The target was the bacterial large ribosomal subunit protein bL21.

Target sequence: MYAIIEAGGKQHRVTEGERLRIDLRKDLKKGDKVDFDRVLMVGGDNFKVGAPLVEGAVVNAVVTDMGKDGEGVRGEKIRVYKKIRRHGYEKNRGHRQRYTEVRIEKISG

Starting minibinder sequence: SPERIREAVRFVRNILRFLRRKYGEGEIKKAELEGNTLTIYWKTKKGIRKVPFPVPDEVAEVLAQ

Backbone model:
Amino acid sequence: MYAIIEAGGKQHRVTEGERLRIDLRKDLKKGDKVDFDRVLMVGGDNFKVGAPLVEGAVVNAVVTDMGKDGEGVRGEKIRVYKKIRRHGYEKNRGHRQRYTEVRIEKISG
Amino acid sequence: SPERIREAVRFVRNILRFLRRKYGEGEIKKAELEGNTLTIYWKTKKGIRKVPFPVPDEVAEVLAQ
Repeated sequence: MYAIIEAGGKQHRVTEGERLRIDLRKDLKKGDKVDFDRVLMVGGDNFKVGAPLVEGAVVNAVVTDMGKDGEGVRGEKIRVYKKIRRHGYEKNRGHRQRYTEVRIEKISG
Repeated sequence: SPERIREAVRFVRNILRFLRRKYGEGEIKKAELEGNTLTIYWKTKKGIRKVPFPVPDEVAEVLAQ
């Protein structure tokens, strides 16, 4: 059984016991419980598709890593491949996205 | 891949739109994936209709257990 959830505007396919990185949530600490209530689909034995959300579905998780001093887990460095004279693309130079890491405990729905 | 997940969700929602248009309002009673064939059991007030849909490899990969 799996679910597709929306967290931080991004869609994630998750299974029970899986580790997941979501956009940093500074309000959280390692060990905190997190519920994802924006479930778009549930697959496997009970196939359900939301319009837009699957009613009564929730994904329970626990925070496993908040990085050093709670500042988030660092991802890969993101670089801009094109430079446009006007602006925009250079703002991501040297940027590394920060994440909250969770473990998926239960998929209900 | 996030792009494949988004594509798969969009693909399945399009299937639902087609089923609603062709057979009326209803819900998925059951869905089965065999290779690249997604079979939807579409339940309406008139009963259950079994409808197969071919799906691309990338969609099948997301929908597989």

All structures and binding effects described here are model predictions, not experimental observations.

The first round tested L63E, which gave a far poorer predicted binder. L63, in the binder's second helix, had made a backbone hydrogen bond to target Y2, and with glutamate the complex could not be modelled with confidence. Glutamate can form the same backbone bond, so the cause probably lay in replacing a hydrophobic side chain with a charged one.

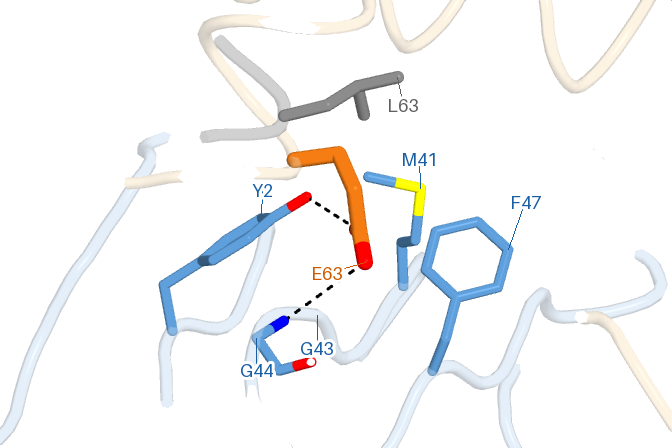
L63E beside target Y2, M41 and F47, with the old side chain in gray, the new one in orange and target residues in blue. Dashes in these pictures mark polar contacts in a single prediction; some don't hold up in repeat predictions, and the text doesn't count them.

V12M, in the first helix, ranked higher and became the incumbent. Valine had rested against target F47 and V49, and methionine kept both while also reaching M41. Its longer, flexible side chain appeared to cover more of this hydrophobic patch.

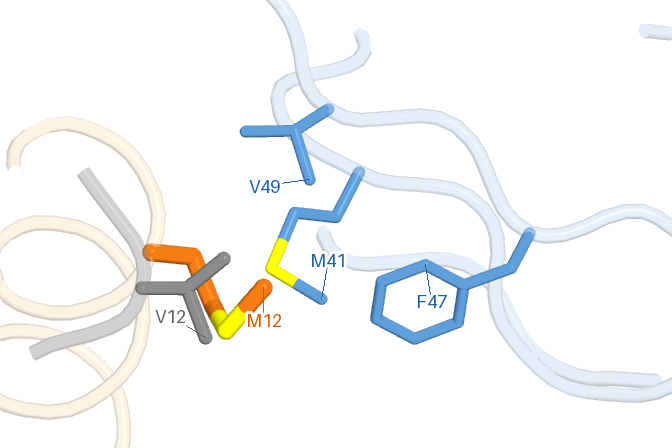
V12M with target M41, F47 and V49.

A31E, in the first strand, brought a large predicted loss. Alanine had lain against target F47, whereas the mutant had no reliable placement on the target. Glutamate adds both bulk and charge beside an aromatic ring, and either could have been responsible.

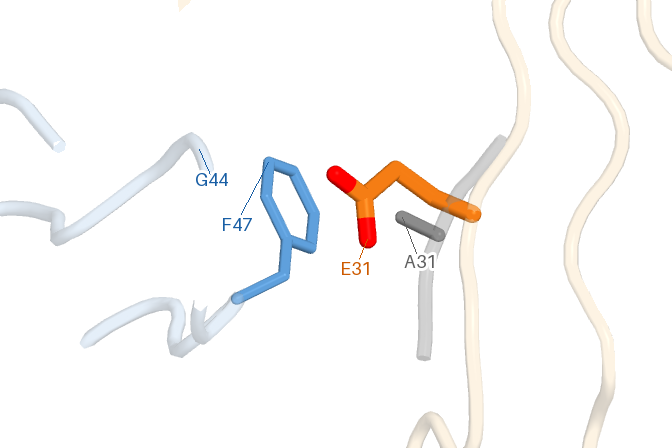
A31E with target G44 and F47.

Together, I5H and Q65N ranked lower than the incumbent. In the first helix, I5 had touched target I4 and H12. Histidine lost I4 but contacted Q11, H12 and R13 and hydrogen-bonded to the Q11 backbone, while binder R6 gained a bond to Q11. At the binder's C-terminus, Q65 had leaned on target Y2 and G44, but the shorter asparagine only grazed these and R13. The new hydrogen bonds may not have repaid the lost packing, though neither mutation could be blamed individually.

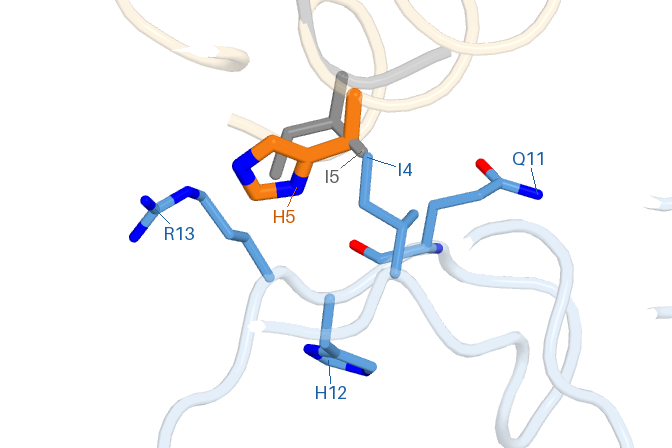
I5H with target I4, Q11, H12 and R13.

The pair R6S and L63K was expected to hurt binding severely. R6, in the first helix, had touched target Q11 and bonded to it through the backbone. In this incumbent, L63 packed against target M41 and F47 besides bonding to Y2. No dependable complex emerged. A charge at position 63 was again suspect, but shortening R6 could also have contributed.

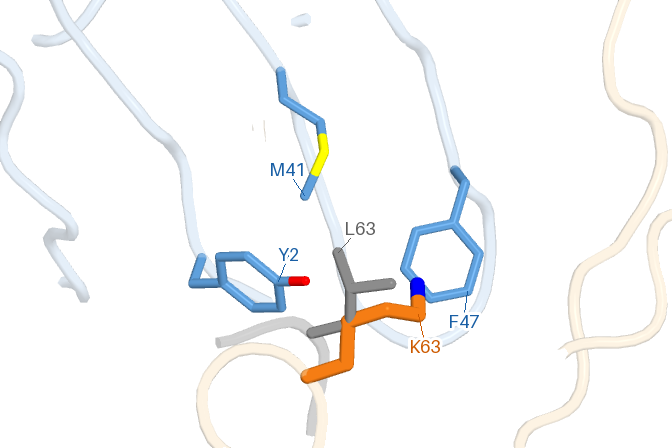
L63K with target Y2, M41 and F47.

L63D ranked far lower, and its binding mode was uncertain. Aspartate is short and costly to remove from water, making it an unlikely substitute for leucine against target M41 and F47.

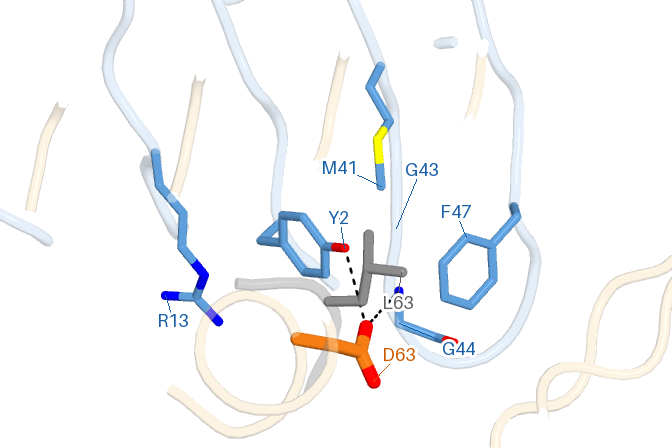
L63D with target Y2, M41 and F47.

L63R also produced a large predicted loss, with no trustworthy structure for the complex. Since both positive and negative residues had now fared badly, the surface at target M41 and F47 seemed to need a nonpolar partner.

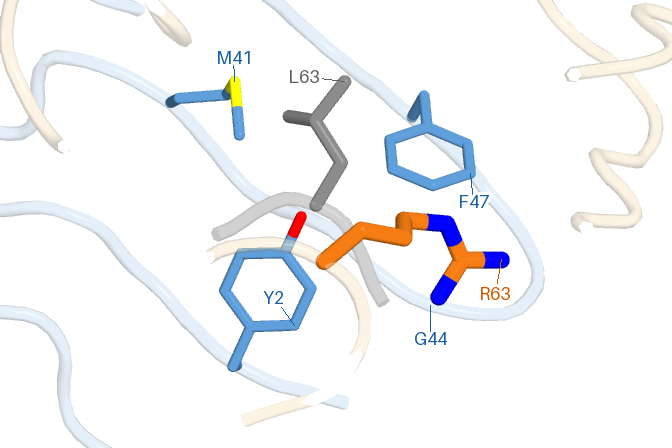
L63R with target Y2, M41 and F47.

With A31W, the design was a much poorer predicted binder. Alanine's contact with target F47 gave way to an unresolved binding mode. Tryptophan is large but uncharged, so this result and A31E together suggested that there was little room at position 31.

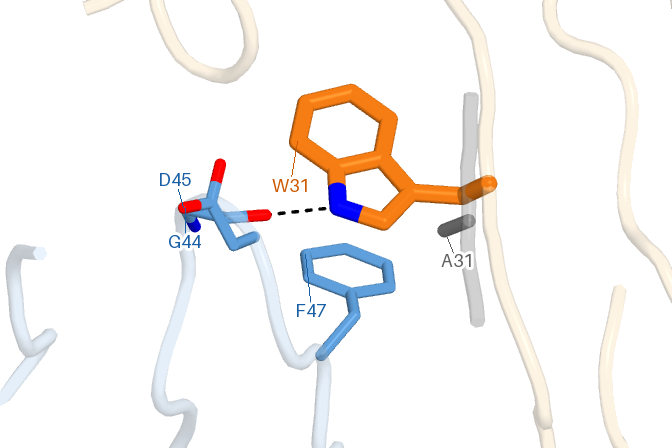
A31W with target G44, D45 and F47.

P2E, at the start of the first helix, gave a large predicted gain and was carried forward. Proline had made no consistent contact, but glutamate lay against target K10 and hydrogen-bonded to the backbone of Q11. Binder R6 also gained a bond to the backbone of target G9. The mutation seemed to fasten the helix tip to the target, perhaps helped by attraction between glutamate and lysine.

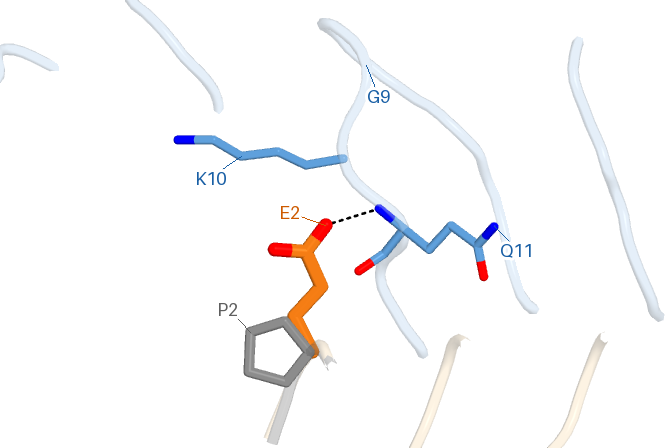
P2E with target G9, K10 and Q11.

L16V combined with L38M ranked higher, and both were kept. Position 16, in the first helix, touched target V49 before and after. In the second strand, L38 had lacked a stable contact, whereas methionine reached target F47. That extra hydrophobic packing was a plausible explanation, but the mutations were never tested separately.

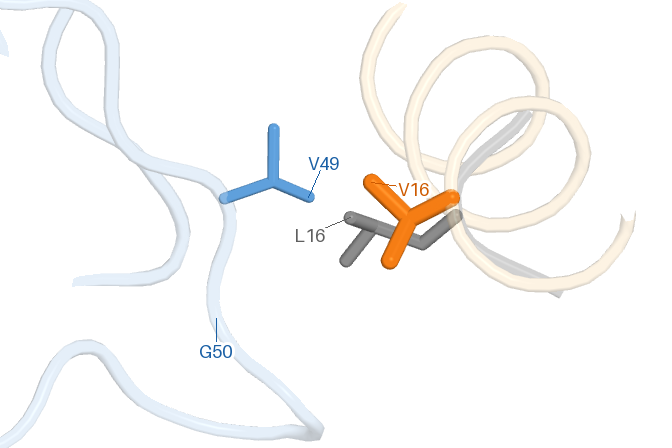
L16V with target V49 and G50.

E2I with V62Y ranked far below the incumbent. E2 had engaged target K10 and Q11, V62 in the second helix had made a backbone bond to target R13, and the double mutant could not be placed reliably. Isoleucine lacks glutamate's polar group and tyrosine might have crowded the interface, but their effects could not be separated.

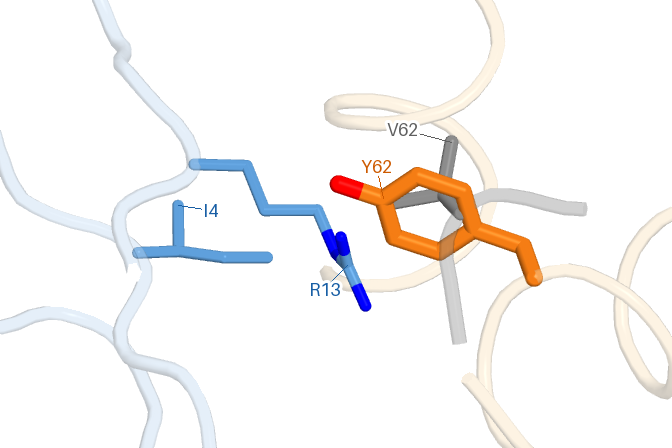
V62Y with target I4 and R13.

E3Y and K29E left predicted binding about the same, and the incumbent stayed. Neither position, in the first helix and first strand respectively, held a lasting target contact before or after, which probably explained the tolerance.

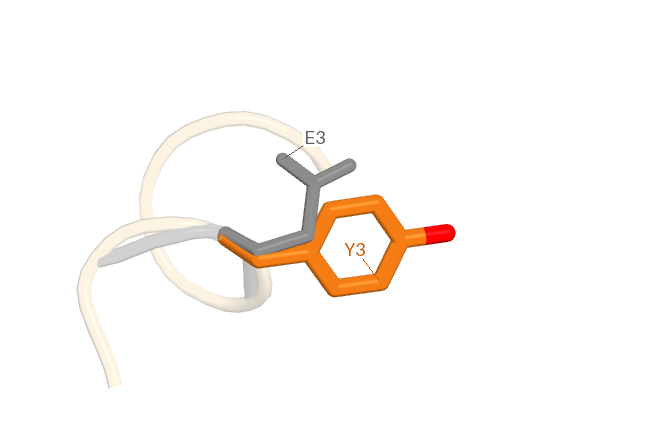
E3Y, with no target residue near enough to draw.

D57S likewise made little difference to the ranking and was not adopted. Neither aspartate nor serine at this site in the second helix consistently touched the target.

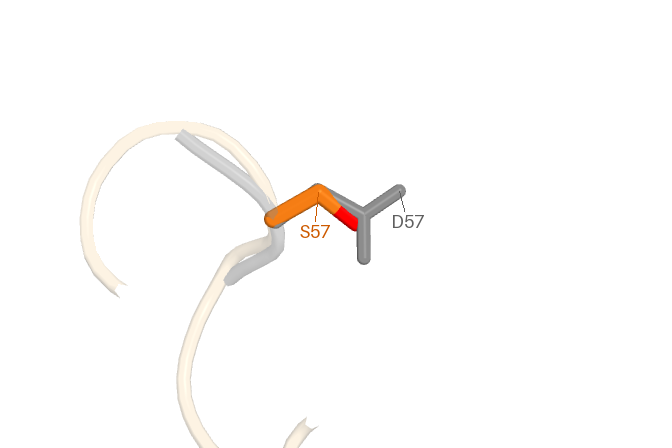
D57S, with no target residue within drawing range.

R13L, in the binder's first helix, was expected to hurt greatly. Arginine had lain against target P52 and hydrogen-bonded to its backbone, while leucine touched V49 instead. A new hydrophobic contact apparently could not replace a long side chain able to donate a hydrogen bond to that loop.

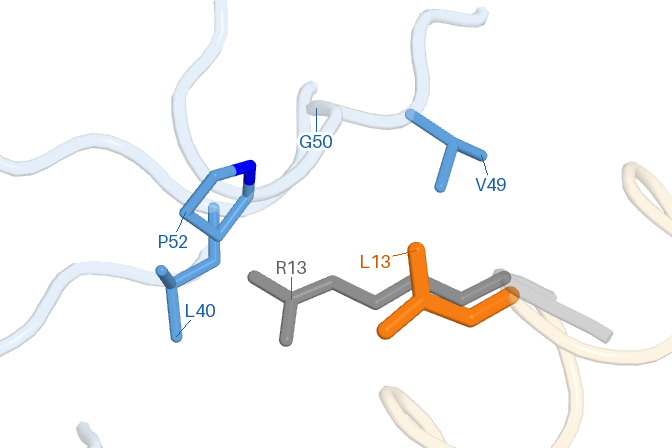
Binder R13L with target L40, V49, G50 and P52.

A large predicted loss followed from I28N in the first strand. Isoleucine had packed against target F47, and asparagine exchanged this for a hydrogen bond to the backbone of target V49. Nonpolar contact with the ring seemed to be worth more than the new bond.

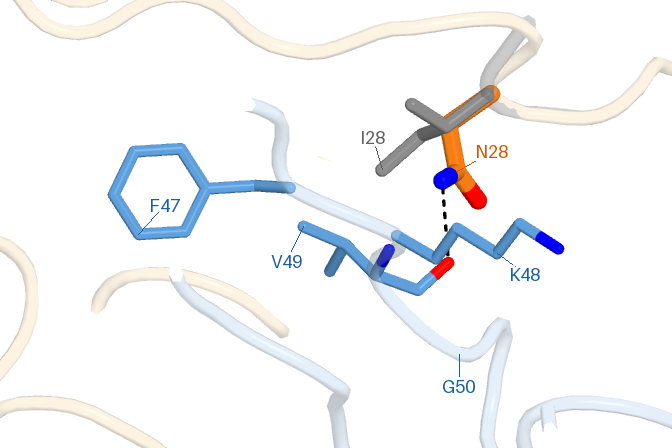
I28N with target F47, K48, V49 and G50, the old binder being overlaid on the new pose.

I48V ranked about level with the incumbent and was not retained. It removed one methyl group from the third strand, at a site where neither residue made a persistent target contact.

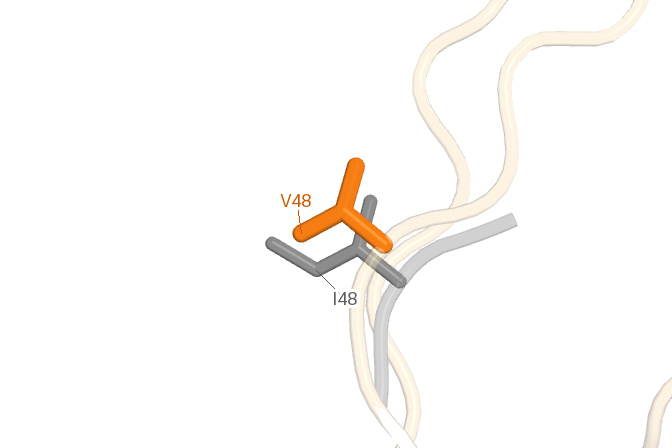
I48V, with no target residue close enough to show.

M12I gave a poorer predicted binder. Isoleucine still touched target M41, F47 and V49, so its own contacts did not explain the result. Elsewhere, however, binder V16 lost V49 and binder M38 lost F47. Like the original valine, isoleucine branches close to the backbone, and it may have seated the binder less well than flexible methionine.

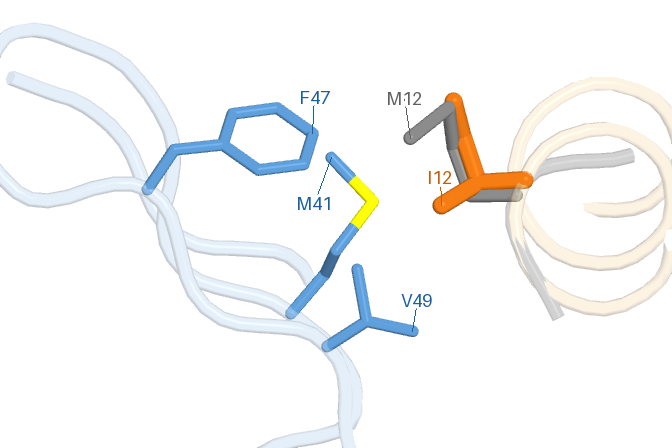
M12I with target M41, F47 and V49.

The best design overall carried P2E, V12M, L16V and L38M. It ranked far higher than the starting design, and its interface was predicted with confidence.

Final sequence: SEERIREAVRFMRNIVRFLRRKYGEGEIKKAELEGNTMTIYWKTKKGIRKVPFPVPDEVAEVLAQ

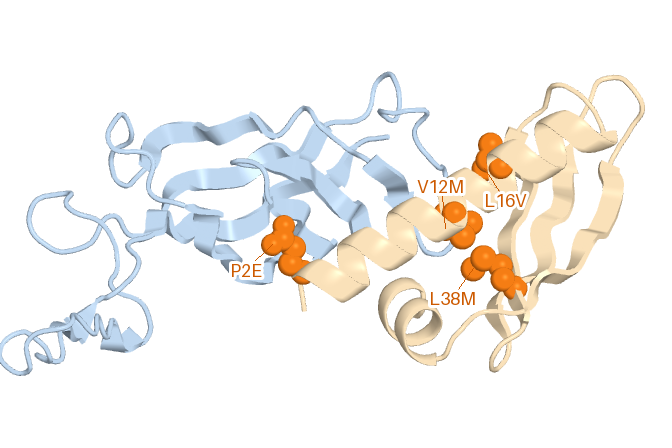
The final complex, with the target in pale blue, the binder in pale orange and side chains that differ from the start as orange spheres.

The predictions favored a binder that covered the target's hydrophobic M41, F47 and V49 with well-fitted nonpolar side chains. On the binder, this meant flexible methionine at 12, isoleucine at 28, a small alanine at 31 and leucine at 63, with V16 and M38 supported as a pair. Binder I5 and V9 extended the packing to target I4, although neither was tested alone.

Around this patch, the predictions favored polar anchors to the target backbone: glutamate at binder position 2, reaching Q11 beside K10, and arginine at 13, reaching P52. Binder R6 added a bond to target G9, and the backbone of binder residues 62 to 64 held target Y2 and R13. The changes to avoid were charge at 63, bulk at 31, loss of the arginine at 13, and trading hydrophobic packing for a hydrogen bond, as at 28. The mutations tried away from the interface, at 3, 29, 48 and 57, offered no clear predicted benefit.